Substitutions in a nanobody against a bacterial tRNA-binding domain

The target, a bacterial tRNA-binding domain-containing protein: MATITNFKKFDMRVGTIIKVEDFITARNPSYIVYVDFGGDLQMKKSTVQATNYSKEALIGKQIVAVTNLPAKKMNDCISEVFILGVRAKEGGLSLLVPDDNAENGERIF

The starting nanobody: QVQLVETGGGLVQPGGSLRLSCTASGFTSKARFWTWYRQAPGKQRELVAVIYSKRGNTNYTDSVRGRFTISRDNTKNMVYLQMNSLKPEDTAVYYCNVDNTGSWGQGTQVTVSS

A model of the two together, with the target as the first chain:
Amino acid sequence: MATITNFKKFDMRVGTIIKVEDFITARNPSYIVYVDFGGDLQMKKSTVQATNYSKEALIGKQIVAVTNLPAKKMNDCISEVFILGVRAKEGGLSLLVPDDNAENGERIF
Amino acid sequence: QVQLVETGGGLVQPGGSLRLSCTASGFTSKARFWTWYRQAPGKQRELVAVIYSKRGNTNYTDSVRGRFTISRDNTKNMVYLQMNSLKPEDTAVYYCNVDNTGSWGQGTQVTVSS
């Protein structure tokens, strides 16, 4: 059984996507996204299989990510954070987002 | 296409101040955010500051936090970077962008030297 202490080990934060690039060498259709989580603007990047979204739809979108996973333990990606989503009905991701605007860097609790 | 024009650069002594301006034209959608980048010789272009249009909130890279202020004029489609307490490591060409489009201006040179 999980406990609230177990839950709090994951550092999950709200951030805003401010840059999106094609991940040309990915085996599955993917983007590289760059996210502002507040704090130092040398922002975290992630690879994400969210090509069901246009780049325009992603720019400026808030998302939720786990920020305290080791980067080198991601499979073949250079991802620094893990963006949360569920499988979209028609393929790709349906991204988890805050219901209303939140400040970047707000921690999920 | 978006056209971006940066102005206000120059030569200044350490501890001095400069105010950069950026004008965007050809942009027909509402901007969601504006950014300033800088690029020093032999280095990659780095993000310096962002201002979000909806609430006006800002963020900065730590090396400039407390010294630089990004702001915008809603009526003139302009964004500014007020740079105070300038240091030699701030020497770079500064570029603005809107919604991180693929279009870049010529930039404006900032040189901080004694």
């Amino acid at each position: 059984m999980a406990t609230i202490t177990n839950f709090k080990k994951f550092d999950m934060r709200v951030g805003t996507i401010i840059k999106v690039e094609d991940f040309i060498t990915a085996r599955n259709p993917s983007y590289i996204v760059y996210v502002d989580f507040g704090g130092d603007l040398q922002m975290k990047k992630s690879t994400v299989q969210a090509t069901n979204y246009s780049k325009e739809a992603l720019i400026g979108k808030q998302i939720v990510a786990v920020t305290n996973l080791p980067a080198k333990k991601m499979n073949d990606c250079i991802s620094e954070v893990f963006i949360l989503g569920v499988r979209a009905k028609e393929g790709g991701l349906s991204l988890l987002v805050p219901d209303d605007n939140a400040e970047n860097g707000e921690r999920i609790f | 296409q978006v056209q971006l024009v940066e102005t206000g650069g120059g030569l200044v002594q350490p501890g001095g101040s400069l105010r950069l301006s950026c004008t965007a034209s050809g942009f027909t959608s509402k901007a969601r955010f504006w950014t300033w980048y800088r690029q020093a010789p032999g280095k990659q272009r780095e993000l310096v500051a962002v201002i979000y249009s909806k609430r006006g909130n800002t963020n900065y890279t730590d090396s400039v936090r407390g010294r630089f202020t990004i702001s915008r004029d809603n009526t003139k489609n302009m964004v500014y970077l007020q740079m105070n307490s300038l240091k030699p490591e701030d020497t770079a060409v500064y570029y603005c962008n809107v919604d991180n489009t693929g279009s870049w201006g010529q930039g404006t040179q900032v040189t901080v030297s004694s």

The site spans target strand residues Thr16 to Lys19, Asp36 and Gly60, helix residues Glu56 and Ala57, and loop residues including Gly38 to Leu41, Met43, Ile59, Asp100, Asn101 and Glu103. All structures and binding outcomes here are computed predictions, with no assay behind them. Numbering is sequential along each chain rather than by an antibody scheme. Residues belong to the nanobody unless marked as the target's, and each variant is built on, and compared with, the best design so far.

The first variant combines Phe33Asp in CDR1 with Arg55Gly in CDR2. Phe33 rests on target Ile18, Ile59 and Gly60, while Arg55 only grazes target Asn101 to Glu103. The pair makes predicted binding much weaker and is dropped. No reliable pose emerges, but a carboxylate plausibly suits that greasy patch poorly.

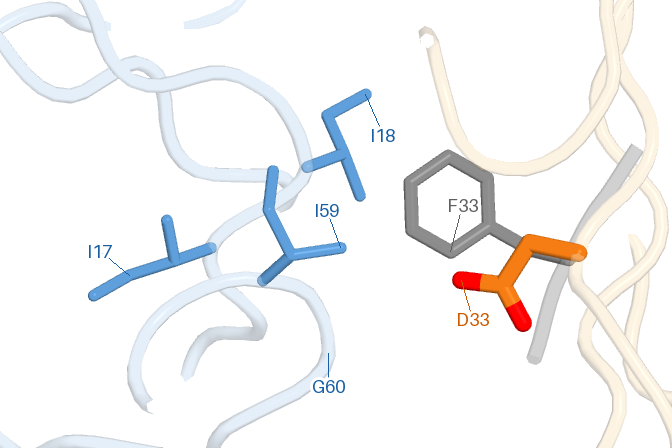
Phe33Asp laid onto the earlier pose near target Ile18, Ile59 and Gly60, with the old side chain gray, the new one orange and target residues blue. Here and below, any dashes link polar atoms that lie close in one sampled model; the text follows the consensus of the predictions, so the two can differ.

Next come Phe33Asn, Val50Leu, Tyr52Ile and Lys54Arg. Besides Phe33, these replace CDR2 residues: Val50 touches target Leu41, Lys54 brushes target Asn101, and Tyr52 lies on target Thr16 and Ile18 while hydrogen bonding to target Asp36. In this variant, the modelled hold is far weaker, with no dependable pose. Removing both aromatic rings may strip away too much packing.

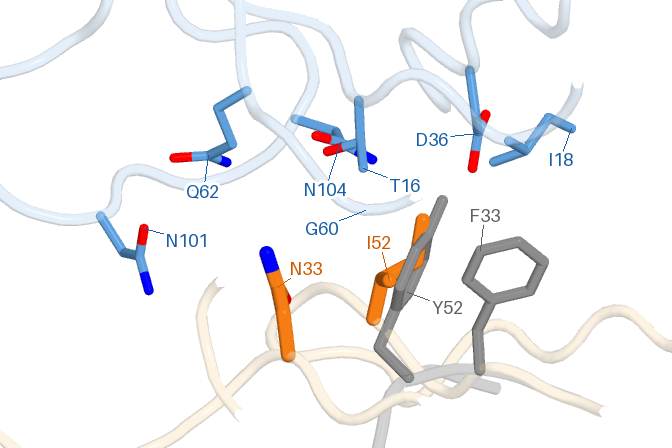
Tyr52Ile and Phe33Asn, with target Thr16, Ile18, Asp36 and Gly60.

Tyr52Gln and Asn59Tyr change both hydrogen-bond partners of target Asp36. Asn59, in CDR2, also bonds to the backbone of target Gly39 and sits against target Gly38 and Leu41. Introducing them is predicted to lower binding sharply, so the starting design stays. The pose is uncertain; glutamine may be too flexible to replace the ring, or tyrosine too large for Asn59's place.

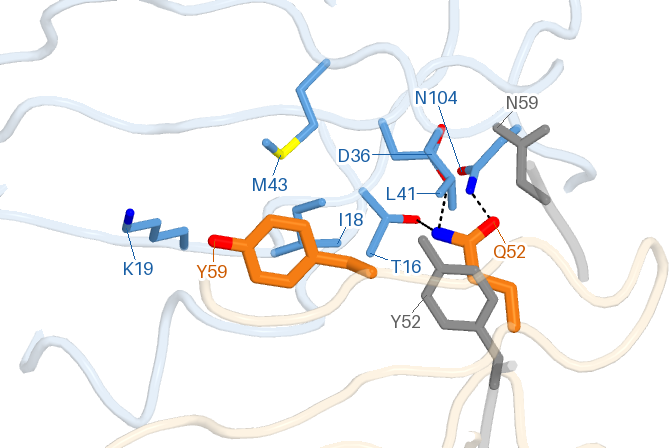
Tyr52Gln and Asn59Tyr, with target Thr16, Ile18, Asp36 and Leu41.

Arg32Lys, Asn57Lys and Asn100Ser put one substitution in each CDR. Arg32 forms a salt bridge with target Glu56 and bonds to the backbone of target Glu56 and Ile59. Asn57 has no steady partner, and Asn100 bonds to the backbone of target Ile18. Together they make predicted binding stronger, and all three are carried forward. Lys32 and Ser100 keep the backbone bonds, the bridge to target Glu56 goes, and Lys57 forms one with target Glu103. That charge pairing may help, though no substitution is isolated.

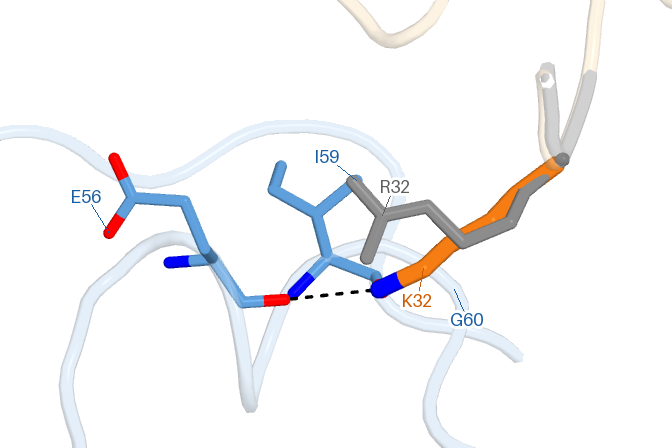
Arg32Lys, with target Glu56, Ile59 and Gly60.

Phe33Leu, Val50Ala, Asn59Asp and Ser100Thr alter contacts with target Ile18, Leu41 and Asp36. Here the predicted hold is much weaker, and the set is discarded. Without a trustworthy pose the cause is a guess, but Asp59 would put negative charge beside target Asp36, and alanine offers target Leu41 less surface.

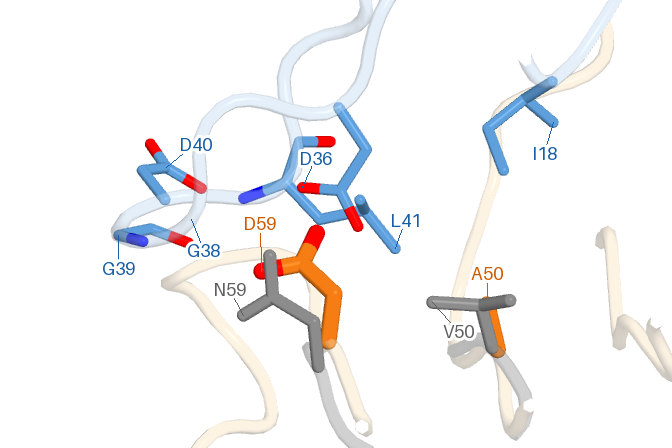
Asn59Asp and Val50Ala laid onto the earlier pose, near target Asp36, Gly39 and Leu41.

Lys57Ser replaces the partner of target Glu103, and Gly102Ser changes a CDR3 residue with no steady contact. Introducing both is expected to raise binding, making this the best design so far. Ser57 only skims target Glu103 and Ser102 finds no partner, so contacts do not explain the gain. The salt bridge appears dispensable.

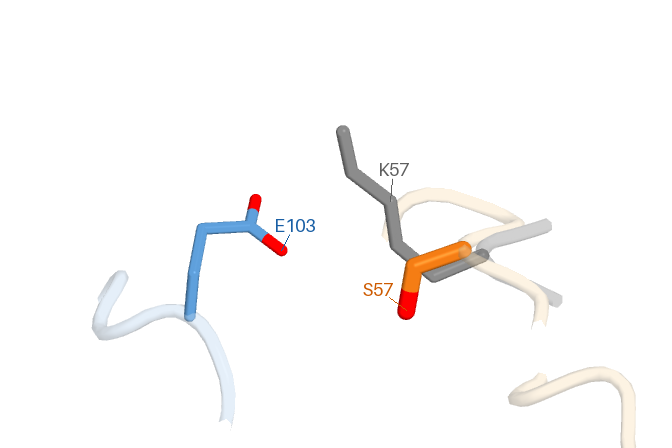
Lys57Ser, with target Glu103.

Ser53Thr, Ser57Lys and Asp99Asn follow. Ser53 has no regular partner, while Ser57 and CDR3's Asp99 brush target Glu103 and Ile59, respectively. They make predicted binding about the same and are not kept. The bridge to target Glu103 returns and the other two gain nothing. Exposed charge pairs often add little, since water competes for both partners.

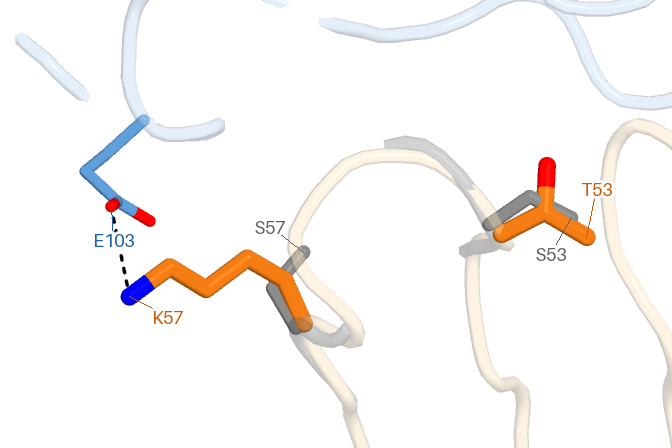
Ser57Lys and Ser53Thr, with target Glu103.

Lys30Glu and Ala31Val change CDR1 residues with no lasting target contact. The modelled hold is essentially unchanged, and the best design so far stands. Neither new side chain engages the target, which probably explains why even a charge reversal passes unnoticed.

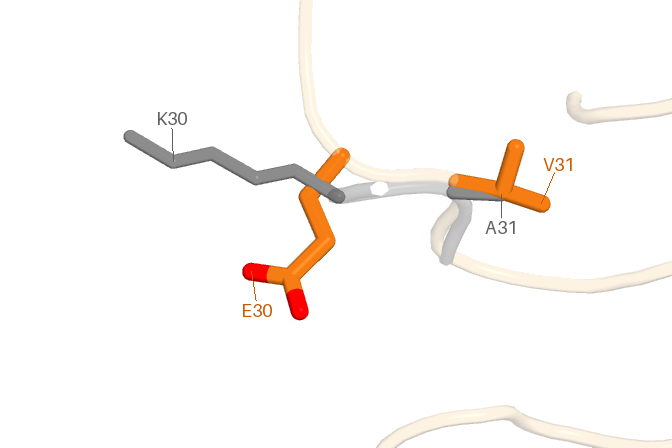
Lys30Glu and Ala31Val, with no target residue close enough to draw.

Phe33Val and Tyr52Leu make aliphatic the two rings that meet target Ile18. Introducing them is predicted to lower binding greatly, and the variant is dropped. Val33 still reaches target Ile18 and Ile59, but Leu52 keeps only target Thr16, and Ser100's backbone bond shifts from target Ile18 to Val20. Leucine cannot hydrogen bond to target Asp36, a likely part of the cost.

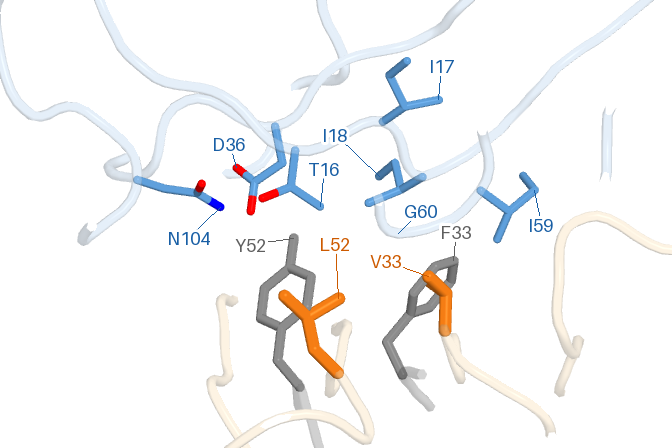
Phe33Val and Tyr52Leu, with target Thr16, Ile18, Asp36 and Ile59.

Phe33Tyr and Tyr52Arg revisit those rings, alongside Ser57Asn near target Glu103 and Ser100Asn at the target Ile18 backbone. They make computed binding far weaker, leaving no credible pose. Asparagine sat at 57 and 100 in the starting design, so suspicion falls on the added hydroxyl at 33 or the arginine, both facing a largely nonpolar surface.

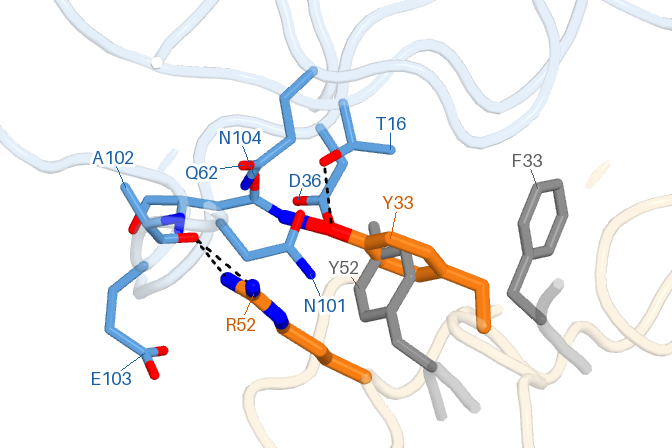
Phe33Tyr and Tyr52Arg, with target Thr16, Asp36 and Asn101 to Asn104.

Val50Met, Arg55Tyr and Asp99Asn replace a contact with target Leu41, a salt bridge that Arg55 now makes with target Glu103, and a light touch on target Ile59. The predicted hold is much weaker, so none is adopted. Met50 reaches target Ile18 as well as Leu41, Tyr55 rests on target Asn101, and framework Thr61 and Asp62 lose contacts with target Leu41 and Asp40. Methionine may wedge that region apart, or the lost charge may matter.

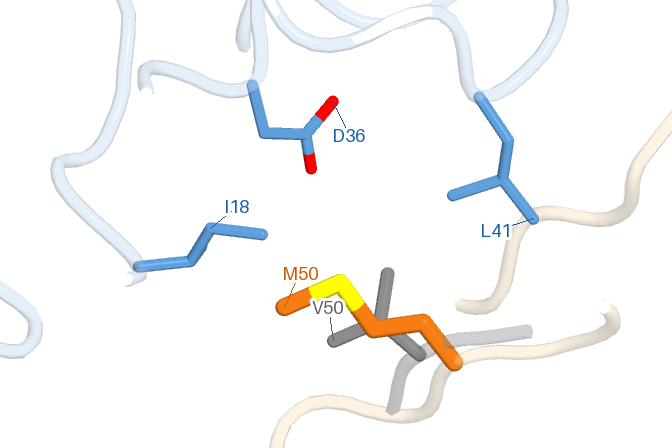
Val50Met, with target Ile18, Asp36 and Leu41.

Tyr52Leu and Arg55Asn replace the partners of target Asp36 and Glu103. Introducing them is expected to lower binding steeply, and they are set aside. The nanobody docks differently, with Leu52 on target Lys19 and Met43 and Asn55 just reaching target Lys19. The original side chains may help fix its orientation.

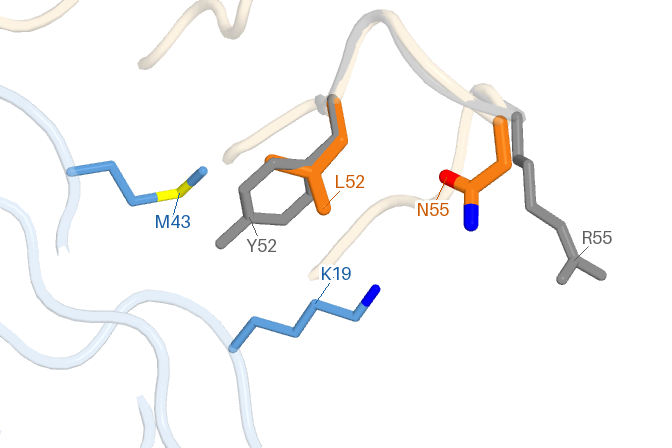
Tyr52Leu and Arg55Asn near target Lys19 and Met43, with the old binder laid onto the new pose.

Lys30Glu, Phe33Val, Ser57Lys and Asp99Asn come together next. Of the old residues, only Phe33 packs appreciably, on target Ile18, Ile59 and Gly60. The combination makes predicted binding stronger and becomes the best design so far. Val33 touches only target Ile59, Asn99 settles on it too, and Lys57 bridges to target Glu103. Tyr52 adds packing on target Asp36, and Ser100 on target Lys19. The smaller valine may let its neighbors seat more closely, but the credit cannot be divided.

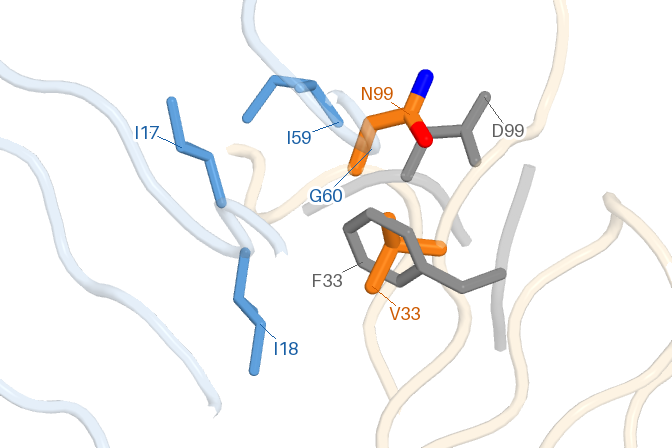
Phe33Val and Asp99Asn, with target Ile18, Ile59 and Gly60.

Ser29Gly changes a CDR1 residue grazing target Glu56, and Tyr52Leu replaces the ring on target Thr16, Ile18 and Asp36. The modelled hold is weaker, and neither is kept. Gly29 has no steady contact and Leu52 retains only target Thr16. Given how little Ser29 touched, the tyrosine is probably the greater loss.

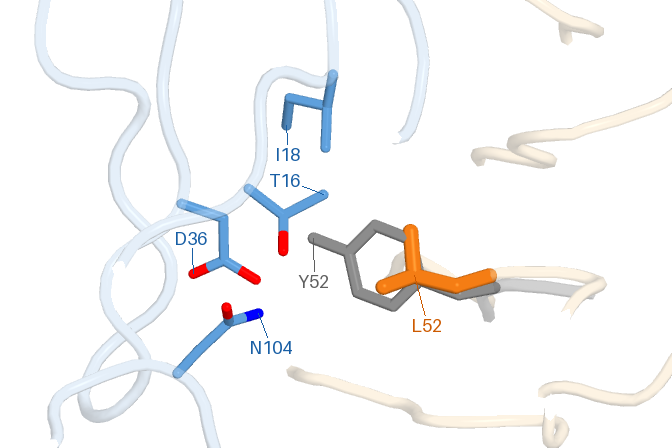
Tyr52Leu, with target Thr16, Ile18 and Asp36.

Tyr52Leu and Arg55Asn return on this newer background, where Tyr52 still bonds to target Asp36 and Arg55 pairs with target Asp100. Introducing them is predicted to lower binding, so they are dropped. The pose holds, but Leu52 meets only target Thr16 and Asn55 has no partner. Losing both links to acidic residues is the likely reason.

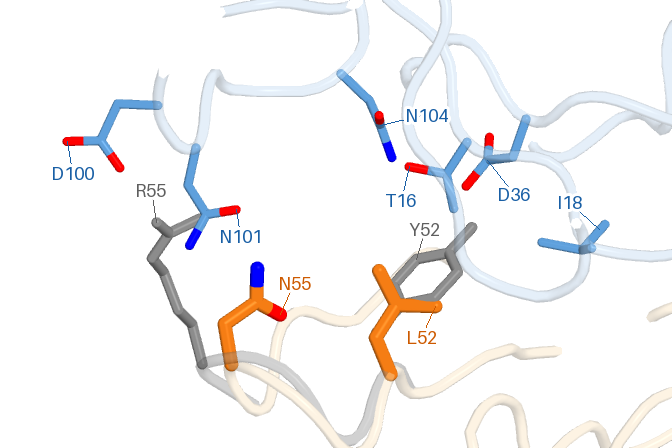
Tyr52Leu and Arg55Asn, with target Thr16, Ile18, Asp36 and Asp100.

Val33Leu, Tyr52Ile, Arg55Lys and Ser100Asn alter contacts with target Ile59, Asp36, Asp100 and Ile18, respectively. They make computed binding much weaker and are discarded. Leu33 adds target Ile18 and Asn100 preserves serine's contacts, but Ile52 touches only target Thr16, and Lys55 forms no salt bridge. Extra packing at 33 apparently cannot cover those losses.

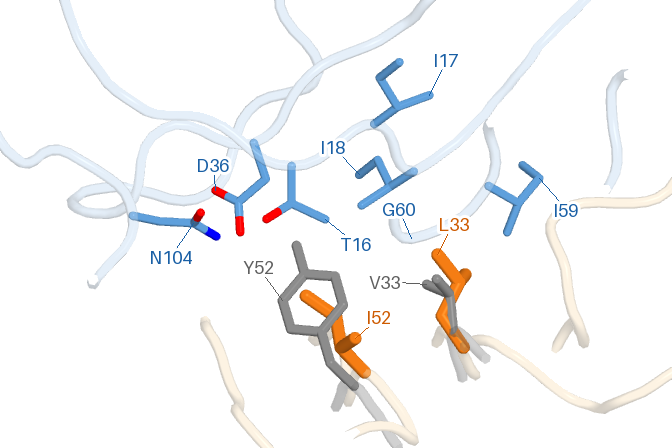
Tyr52Ile and Val33Leu, with target Thr16, Ile18, Asp36 and Ile59.

Val33Tyr and Tyr52His put polar rings at the positions touching target Ile59 and Asp36. The expected hold is far weaker, with no convincing pose, and the pair is not kept. Histidine may be too short to reproduce the hydroxyl's bond, or Tyr33 may fit poorly.

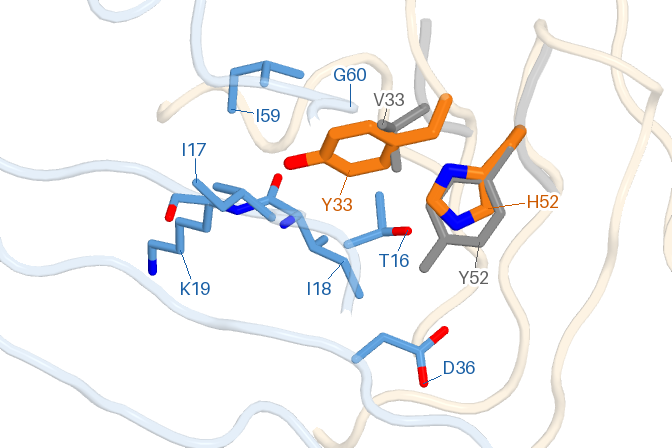
Val33Tyr and Tyr52His laid onto the earlier pose, near target Ile18, Asp36 and Ile59.

Ser29Lys, Arg55His, Lys57Arg and Asn59Tyr replace residues meeting target Glu56, Asp100, Glu103 and Asp36, respectively. Introducing them is predicted to lower binding markedly, and they too are dropped. The nanobody moves: Lys29 bridges to target Glu103, Arg57 meets target Gln42 and Met43, Tyr59 meets target Lys19, Tyr34 and Met43, and His55 has no partner. Tyrosine's bulk at 59 may disfavor the original pose.

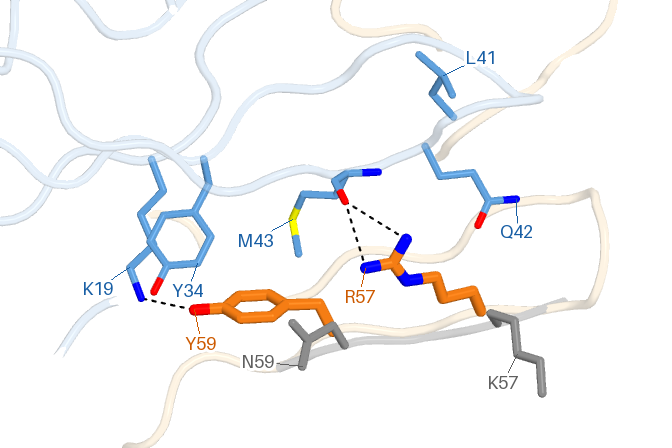
Asn59Tyr and Lys57Arg near target Lys19, Tyr34, Gln42 and Met43, with the old binder laid onto the new pose.

The best design overall carries Lys30Glu, Arg32Lys, Phe33Val, Asn57Lys, Asp99Asn, Asn100Ser and Gly102Ser. It has a confidently modelled interface and is predicted to bind far better than the start.

Its sequence: QVQLVETGGGLVQPGGSLRLSCTASGFTSEAKVWTWYRQAPGKQRELVAVIYSKRGKTNYTDSVRGRFTISRDNTKNMVYLQMNSLKPEDTAVYYCNVNSTSSWGQGTQVTVSS

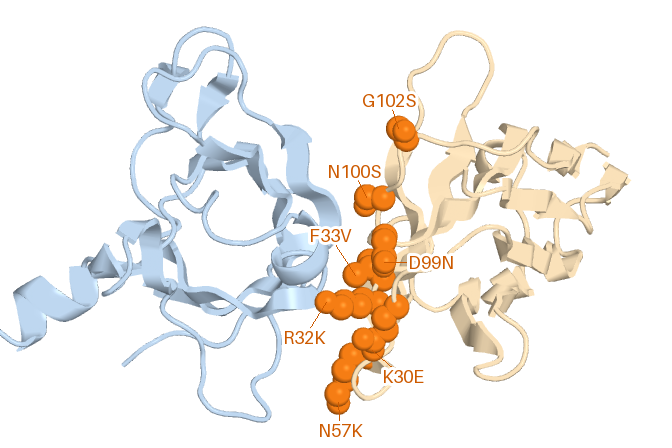
The final complex, with the target pale blue, the binder pale orange and side chains that differ from the start as orange spheres.

For this target, the predictions favor tyrosine at 52, with its ring on target Thr16 and Ile18 and its hydroxyl available to target Asp36. They also favor a compact, neutral Asn59 bonding to target Asp36 and Gly39, Val50 against target Leu41, and Arg55 by the target's acidic Asp100 and Glu103. Every variant replacing one of these four fared worse, although always alongside other substitutions. The framework contributes too, with Leu47 on target Leu41 and Met43, and Tyr60, Thr61, Asp62 and Arg65 along target Gly39 to Leu41.

Around target Ile59, the favored combination is a small nonpolar Val33 with Lys32 and Asn99, while Ser100 bonds to the backbone of target Ile18. Positions 30, 31 and 57 look tolerant. The predictions argue against polar or charged side chains at 33, aliphatic replacements at 52, and bulk or negative charge at 59.